The target is the archaeal large ribosomal subunit protein eL18.

Target sequence: MKNTQLASLITELKKQSIQHNVNIWKRIASDLEGPTARRRAVNLSRINRYAKANEIVVVPGKVLSMGEIDKKLTIAAHAFSGSALEKIKSSGGKAISIQELVKENPKGSKVRIIG

Starting nanobody, numbered sequentially: EVQLVESGGGVVQPGGSLRLSCAASGFTISLYDVYWYRQAAGIERELIASITISGYTDYVDSVKGRFTISRDNSENTMYLQMNSLRAEDTGLYYCAKALDVLPPGTKPTLRGIDVWGQGTLVTVSS

Here is the predicted structure of the unmutated complex.
């Protein structure tokens, strides 16, 4: 169990939410603390079904590899399976950490949360 | 458990006003996209107003300028202020919560709604 990495992320998200007055970071922190298994694991098929071009997808949990991505997406998550990473990259997309997303997009603009 | 409970419906004359409330429990309302829908007899539910996690509001054309969606985070409650009511506004009014967060200006599908309230009846009649 890698609770230290997750706890550090949750703490950072709460700090960034206050600093930038952005509820999306607080929402992601809340989801990562929550016990619901659905928010902790999201397959590519669900992401592909709902994500649209020019959106940044955030999964507050783990991205799994079931299904395909048929468009170029930027996907931020706490964790990715190796197979999910490969499929995202093969479609011309980009997989990043939530920490990287907050640094690049501190206001949370054009973010879709899935999961 | 997550629940939404509507209140404030009733009978009102045309031109009158009502304020609907949607009390949230089991979640923090300011962290989710939340919506008002209405359903007239024999018609599918219609999205009429939305407020996103970022505070962006949107309305269907038939209620623009007459209805105002808002929320009060200290009471964990969403509101719909309805002014200049018309007979065609009669129906069951539901509040709804989505699990996912959509960018501003994007409309949810009915399948994207996580939780529905039980509804409150608004009747506009002379």
């Amino acid at each position: 169990m890698k609770n230290t990495q997750l706890a550090s992320l949750i703490t950072e998200l709460k700090k960034q939410s206050i600093q930038h007055n952005v509820n999306i970071w607080k929402r992601i922190a809340s989801d990562l603390e929550g016990p619901t298994a659905r928010r902790r694991a999201v397959n590519l098929s669900r992401i592909n079904r709902y994500a649209k071009a020019n959106e940044i997808v955030v999964v507050p949990g783990k991205v799994l590899s079931m299904g395909e991505i048929d468009k170029k997406l930027t996907i931020a998550a706490h964790a990715f399976s190796g197979s999910a990473l490969e499929k995202i990259k093969s479609s011309g997309g980009k997989a990043i950490s939530i920490q990287e997303l907050v640094k690049e997009n501190p206001k949370g603009s054009k973010v879709r949360i899935i999961g | 458990e997550v629940q939404l409970v509507e209140s404030g419906g009733g009978v009102v004359q045309p031109g009158g006003s009502l304020r609907l409330s949607c009390a949230a429990s089991g979640f923090t309302i300011s962290l989710y996209d939340v919506y008002w829908y209405r359903q007239a007899a024999g018609i599918e539910r219609e999205l009429i107003a939305s407020i996103t996690i970022s505070g962006y509001t949107d309305y269907v054309d038939s209620v623009k300028g007459r209805f105002t969606i808002s929320r009060d985070n200290s009471e964990n409650t969403m509101y719909l202020q309805m002014n200049s009511l018309r007979a065609e506004d009669t129906g069951l009014y539901y509040c709804a919560k989505a699990l996912d967060v959509l960018p501003p200006g994007t409309k949810p599908t009915l399948r994207g709604i996580d939780v529905w309230g039980q509804g409150t009846l608004v009747t506009v009649s002379s």

All structures and binding outcomes here are computed predictions, not measurements.

## Step 1: L31Q

What happens when L31Q puts a polar side chain into the binder's CDR1?

Prediction: The mutation is predicted to weaken binding. L31 rests against target N23, K26 and R27 and makes a backbone hydrogen bond to R27, whereas the variant has no reliable pose. Leucine probably suits the hydrocarbon stems of K26 and R27 better than an amide does.

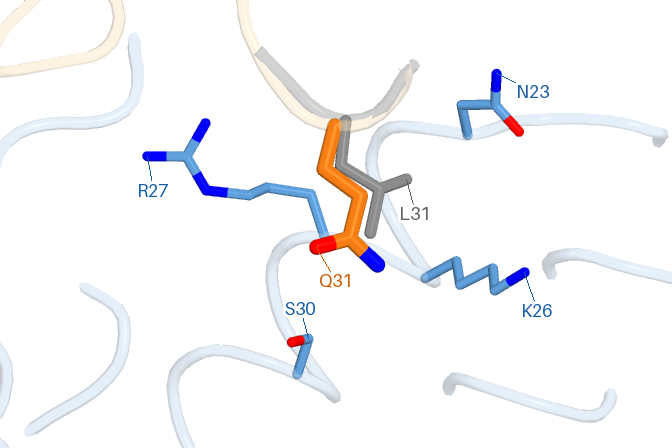
L31Q laid onto the earlier pose, with the old side chain gray, the new one orange and target N23, K26, R27 and S30 blue. Each close-up shows one of several predicted models, with close polar atoms joined by dashes; the description keeps to bonds found in a majority of the models.

## Step 2: L99R and R111S

How does CDR3 respond to L99R with R111S?

Prediction: Predicted binding is improved, and both mutations enter the working design. R99 keeps leucine's backbone hydrogen bond to target R27, though it lies near the positive target R46. Binder R111 sits close to target R49, while S111 just grazes target Y50. Relieving that repulsion may help, but neither mutation is tested alone.

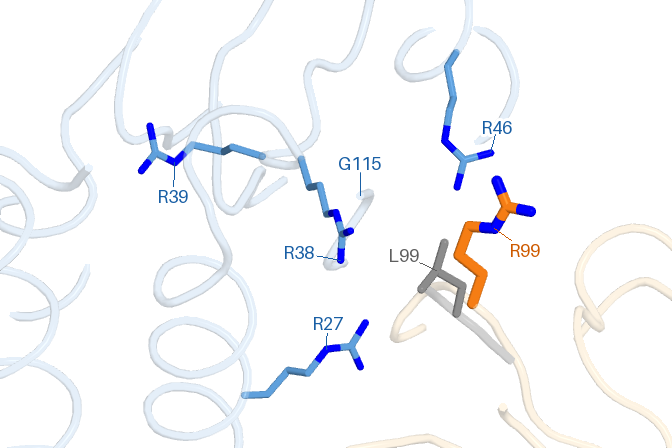
L99R with target R27, R38, R39, R46 and G115.

## Step 3: L31Y and R99L

What if L31Y adds a ring to CDR1 while R99L restores leucine in CDR3?

Prediction: This is a far poorer predicted binder. The model cannot place it reliably, so the hold of L31 and R99 on target R27 is no longer seen. Tyrosine may be too bulky, the arginine may be missed, or both.

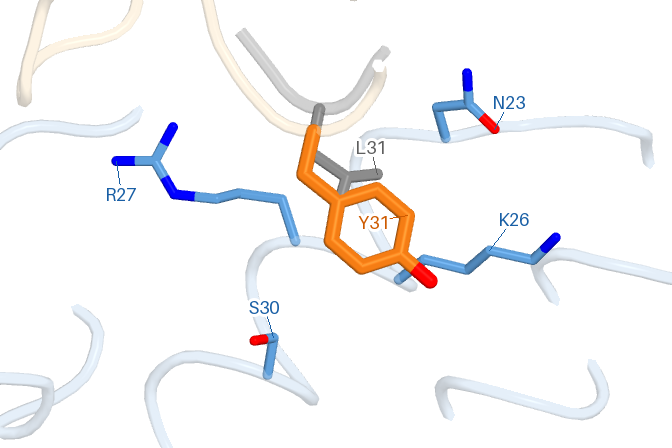
L31Y with target N23, K26, R27 and S30.

## Step 4: I53F and R99G

How does I53F in CDR2 fare alongside R99G?

Prediction: The pair underperforms badly in silico. I53 lies against target N23, I24 and R27, and R99 bonds to R27, but the variant finds no dependable pose. A ring could crowd the target helix, and glycine could loosen CDR3.

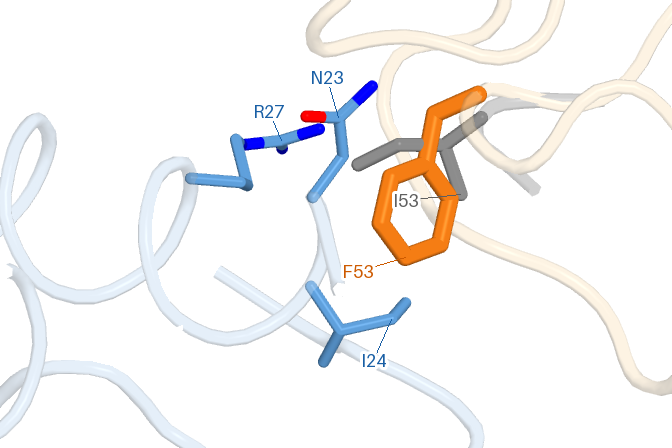
I53F laid onto the earlier pose, beside target N23, I24 and R27.

## Step 5: Y32Q and I53N

What follows when Y32Q and I53N put amides into CDR1 and CDR2?

Prediction: Predicted binding is reduced. Y32 and I53 both lean on target R27 in the working design, but the variant docks differently. Q32 contacts target G82 and hydrogen bonds to its backbone and to E86, while N53 brushes L85. These polar contacts apparently do not replace the lost packing.

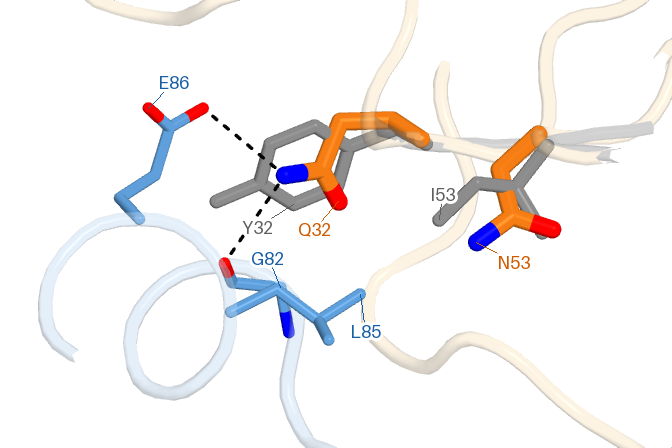
Y32Q and I53N near target G82, L85 and E86, with the old binder laid onto the new pose.

## Step 6: I53F and V101A

What comes of enlarging one hydrophobic residue, I53F, and trimming another, V101A?

Prediction: The variant is less likely to bind, by the model. V101 in CDR3 normally packs against target I113 and pairs with its backbone. In the altered pose, A101 does this with target F80, and F53 leaves the N23 helix for F80, L85, A95 and I96. Either mutation could drive the move.

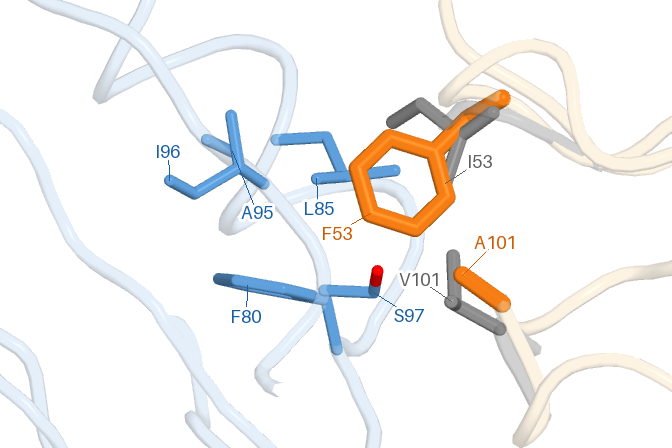
I53F and V101A near target F80, L85, A95, I96 and S97, with the old binder laid onto the new pose.

## Step 7: L31G

What does removing a side chain with L31G do?

Prediction: It is predicted to weaken binding sharply. No convincing pose remains. Glycine could still make the backbone bond to target R27, so the likely loss is leucine's packing on N23, K26 and R27, perhaps compounded by a floppier loop.

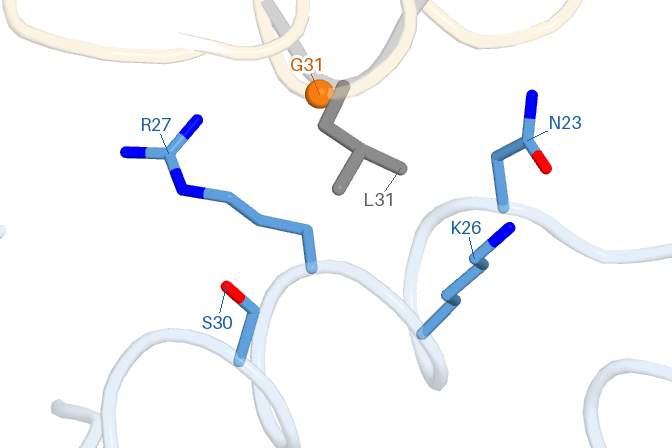
L31G laid onto the earlier pose, beside target N23, K26, R27 and S30.

## Step 8: L31Y and I53D

How does L31Y combine with the acidic mutation I53D?

Prediction: Predicted binding is greatly reduced. Two aliphatic side chains covering target N23 and R27 are replaced, and the binder's placement becomes uncertain. Aspartate might in principle pair with R27, but this patch seems to favor nonpolar contact.

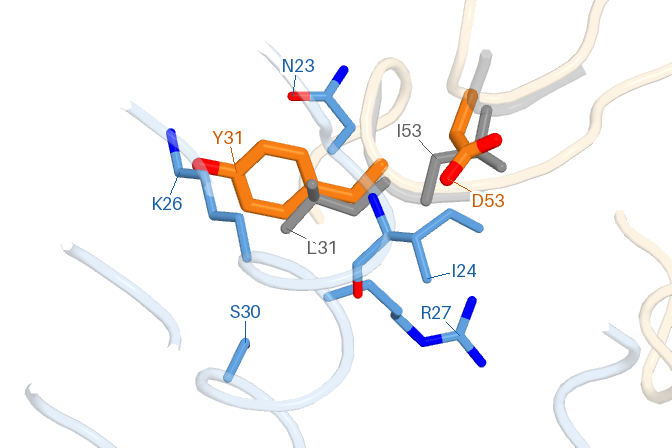
L31Y and I53D laid onto the earlier pose, beside target N23, I24, K26, R27 and S30.

## Step 9: T106E

What is the effect of a negative charge in CDR3, through T106E?

Prediction: The variant is a far better predicted binder and becomes the working design. T106 scarcely reaches target R112, whereas the longer E106 forms salt bridges with both K52 and R112. These appear to outweigh any repulsion from nearby target E55.

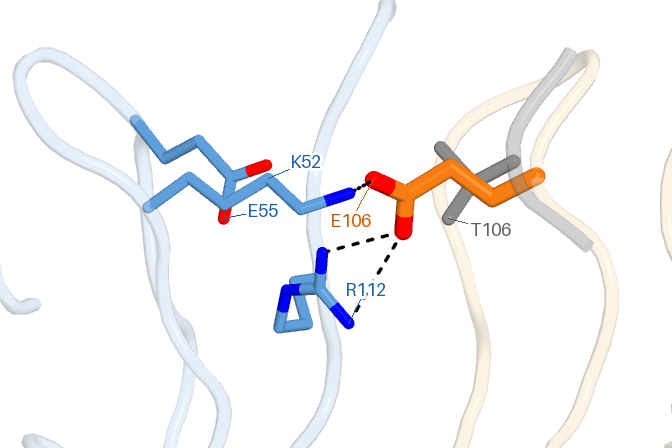
T106E with target K52, E55 and R112.

## Step 10: R99K and E106G

Where do R99K and E106G together leave the binder?

Prediction: It is much less likely to bind, by the model. G106 loses the salt bridges to target K52 and R112. K99 keeps the backbone bond to target R27 and touches G115, but lacks two contacts that R99 now makes: packing against R46 and a hydrogen bond to the G115 backbone. Both mutations may contribute.

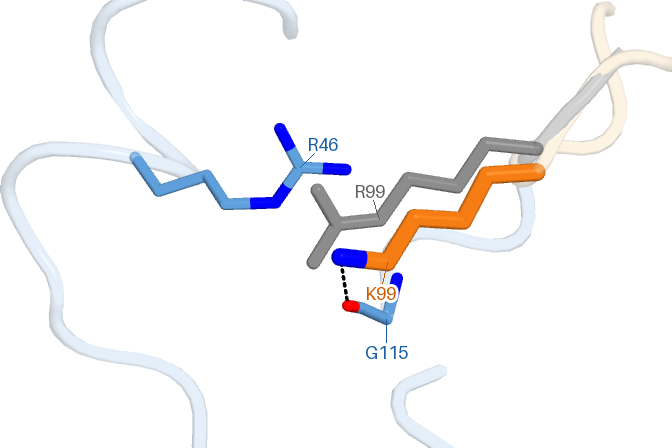
R99K with target R46 and G115.

## Step 11: G112D

What does G112D in the binder's CDR3 change?

Prediction: It is predicted to strengthen binding and is carried forward. G112 has no lasting target contact, while D112 lightly touches target Y50. Elsewhere, binder I53 gains a backbone hydrogen bond to target N23. So faint a touch explains little, though added negative charge may suit this basic surface.

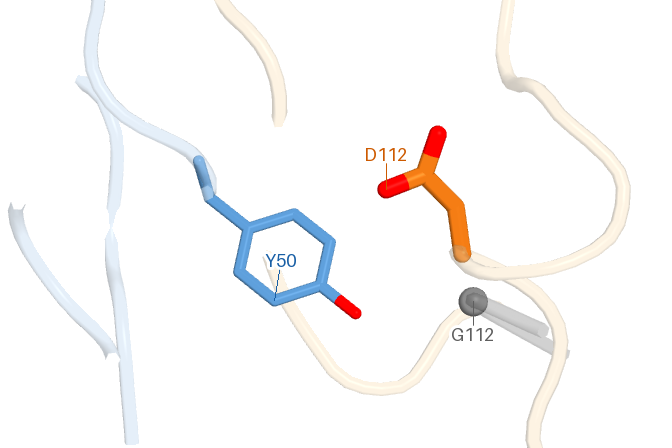
G112D with target Y50.

## Step 12: R99K

How does R99K, which preserves the charge, behave on its own?

Prediction: It underperforms the working design by a wide margin in silico. R99 packs against target R46 and bonds to R27 and G115, but the lysine variant has no trustworthy pose. Arginine's flat, hydrogen-bonding guanidinium group probably matters more than its charge.

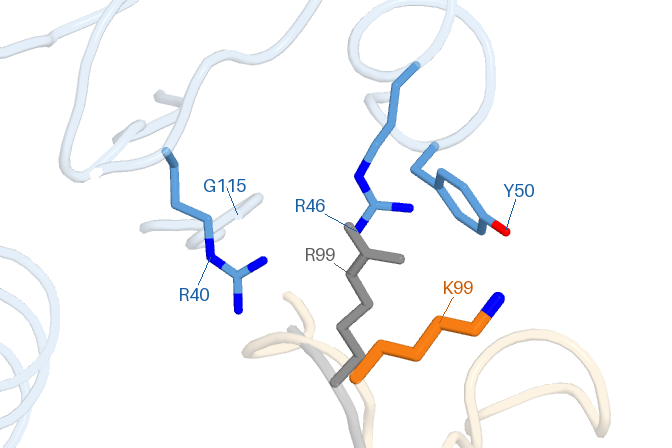
R99K laid onto the earlier pose, beside target R40, R46, Y50 and G115.

## Step 13: I53N and R99G

What results from pairing I53N with R99G?

Prediction: Predicted binding is steeply reduced. The model settles on no clear pose once I53's packing on target N23, I24 and R27 and R99's reach to R46 and G115 are both disturbed. The two effects cannot be separated here.

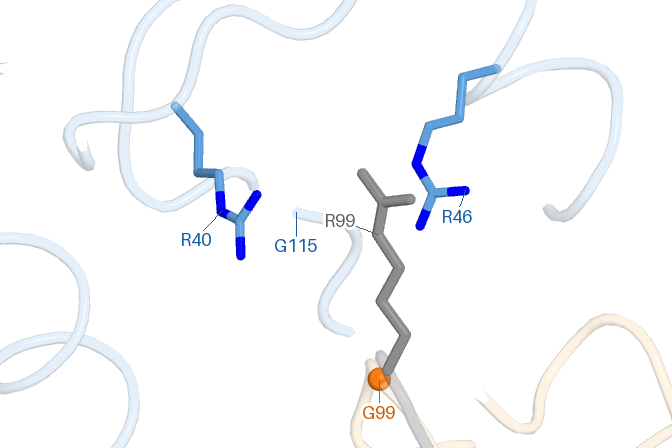
R99G laid onto the earlier pose, beside target R40, R46 and G115.

## Step 14: Y32Q and R99N

How do the amides of Y32Q and R99N compare with the residues they replace?

Prediction: They make a poorer predicted binder. Q32 only skims target R27, where tyrosine packs. N99 retains the hydrogen bonds to target R27 and G115 but not the packing on R46, and binder D100 loses contact with target I114. Hydrogen bonds alone seem insufficient.

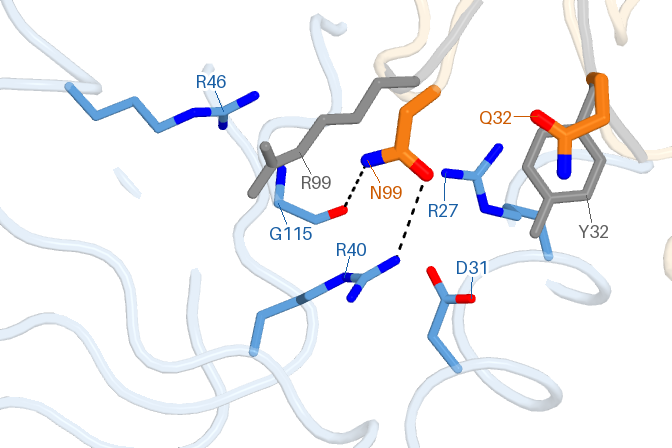
R99N and Y32Q with target R27, D31, R40, R46 and G115.

## Step 15: I53F and S54M

What if I53F and S54M add hydrophobic bulk to CDR2?

Prediction: The pair is predicted to weaken binding greatly. The pose changes, with F53 trading target N23, I24 and R27 for F80, A95, I96 and S97. M54 meets target I96, S97 and E100, whereas S54 has no stable partner. The enlarged loop may no longer fit its original site.

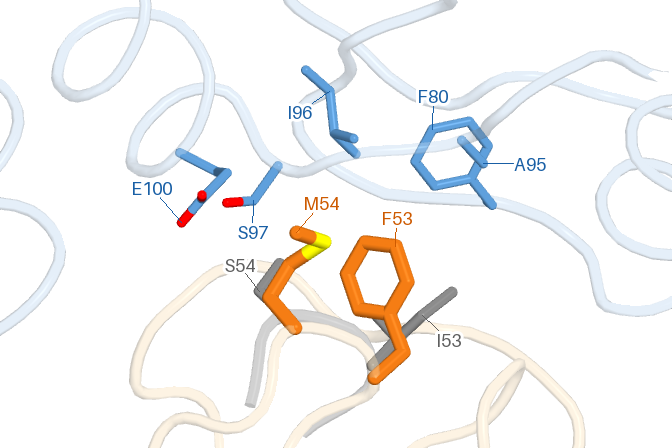
I53F and S54M near target F80, A95, I96, S97 and E100, with the old binder laid onto the new pose.

## Step 16: L102P

What does a proline in CDR3, L102P, bring?

Prediction: The variant underperforms in silico. Leucine and proline both make only glancing contact with target V111 and R112. Binder P103 gains packing on target K110, while D100 loses it on I113. Proline may distort the neighboring backbone, though the contacts do not settle this.

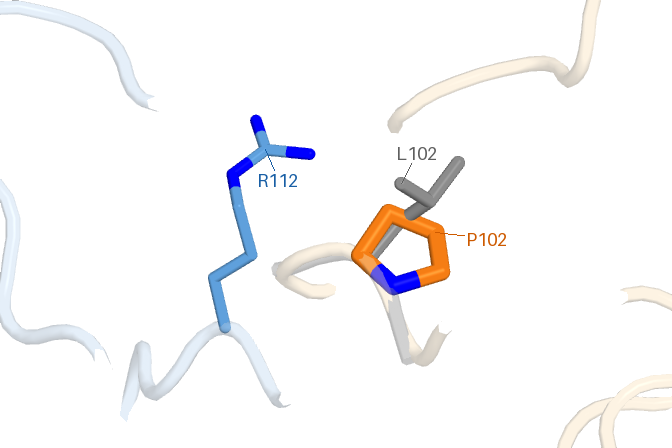
L102P with target R112.

## What the predictions favor

The best design is that of step 11, carrying L99R, T106E, R111S and G112D. It is a far better predicted binder than the start, with a confidently modelled interface.

Final sequence: EVQLVESGGGVVQPGGSLRLSCAASGFTISLYDVYWYRQAAGIERELIASITISGYTDYVDSVKGRFTISRDNSENTMYLQMNSLRAEDTGLYYCAKARDVLPPGEKPTLSDIDVWGQGTLVTVSS

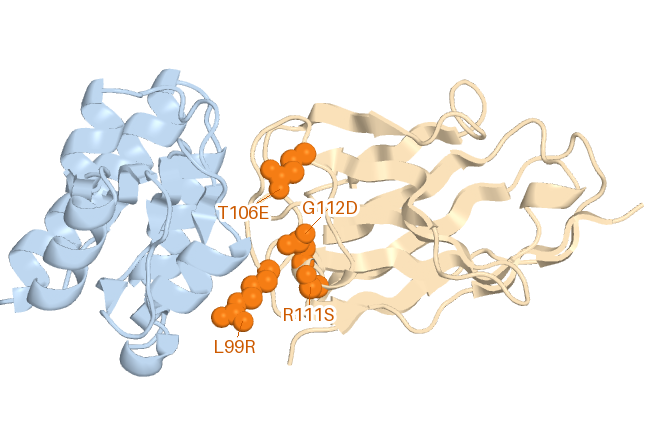
The final complex, with the target pale blue, the binder pale orange and side chains that differ from the start as orange spheres.

Against the target helix bearing N23, I24, K26 and R27, the predictions favor medium-sized aliphatic side chains at binder positions 31 and 53, with Y32 resting on R27. The evidence is clearest for L31, since Y32 and I53 change only alongside other residues.

In CDR3, they favor arginine at 99, reaching target R46 and G115, and glutamate at 106, bridging target K52 and R112. Between these, binder D100 forms a salt bridge with R46, V101 pairs backbones with the target strand at I113, and P103 rests on R112. Neutral S111 and acidic D112 on the binder also appear to suit this basic surface.

The predictions argue against glutamine or glycine at 31, lysine at 99 and proline at 102. Less directly, they also disfavor rings at 31 or 53, polar residues at 53 and loss of the acid at 106.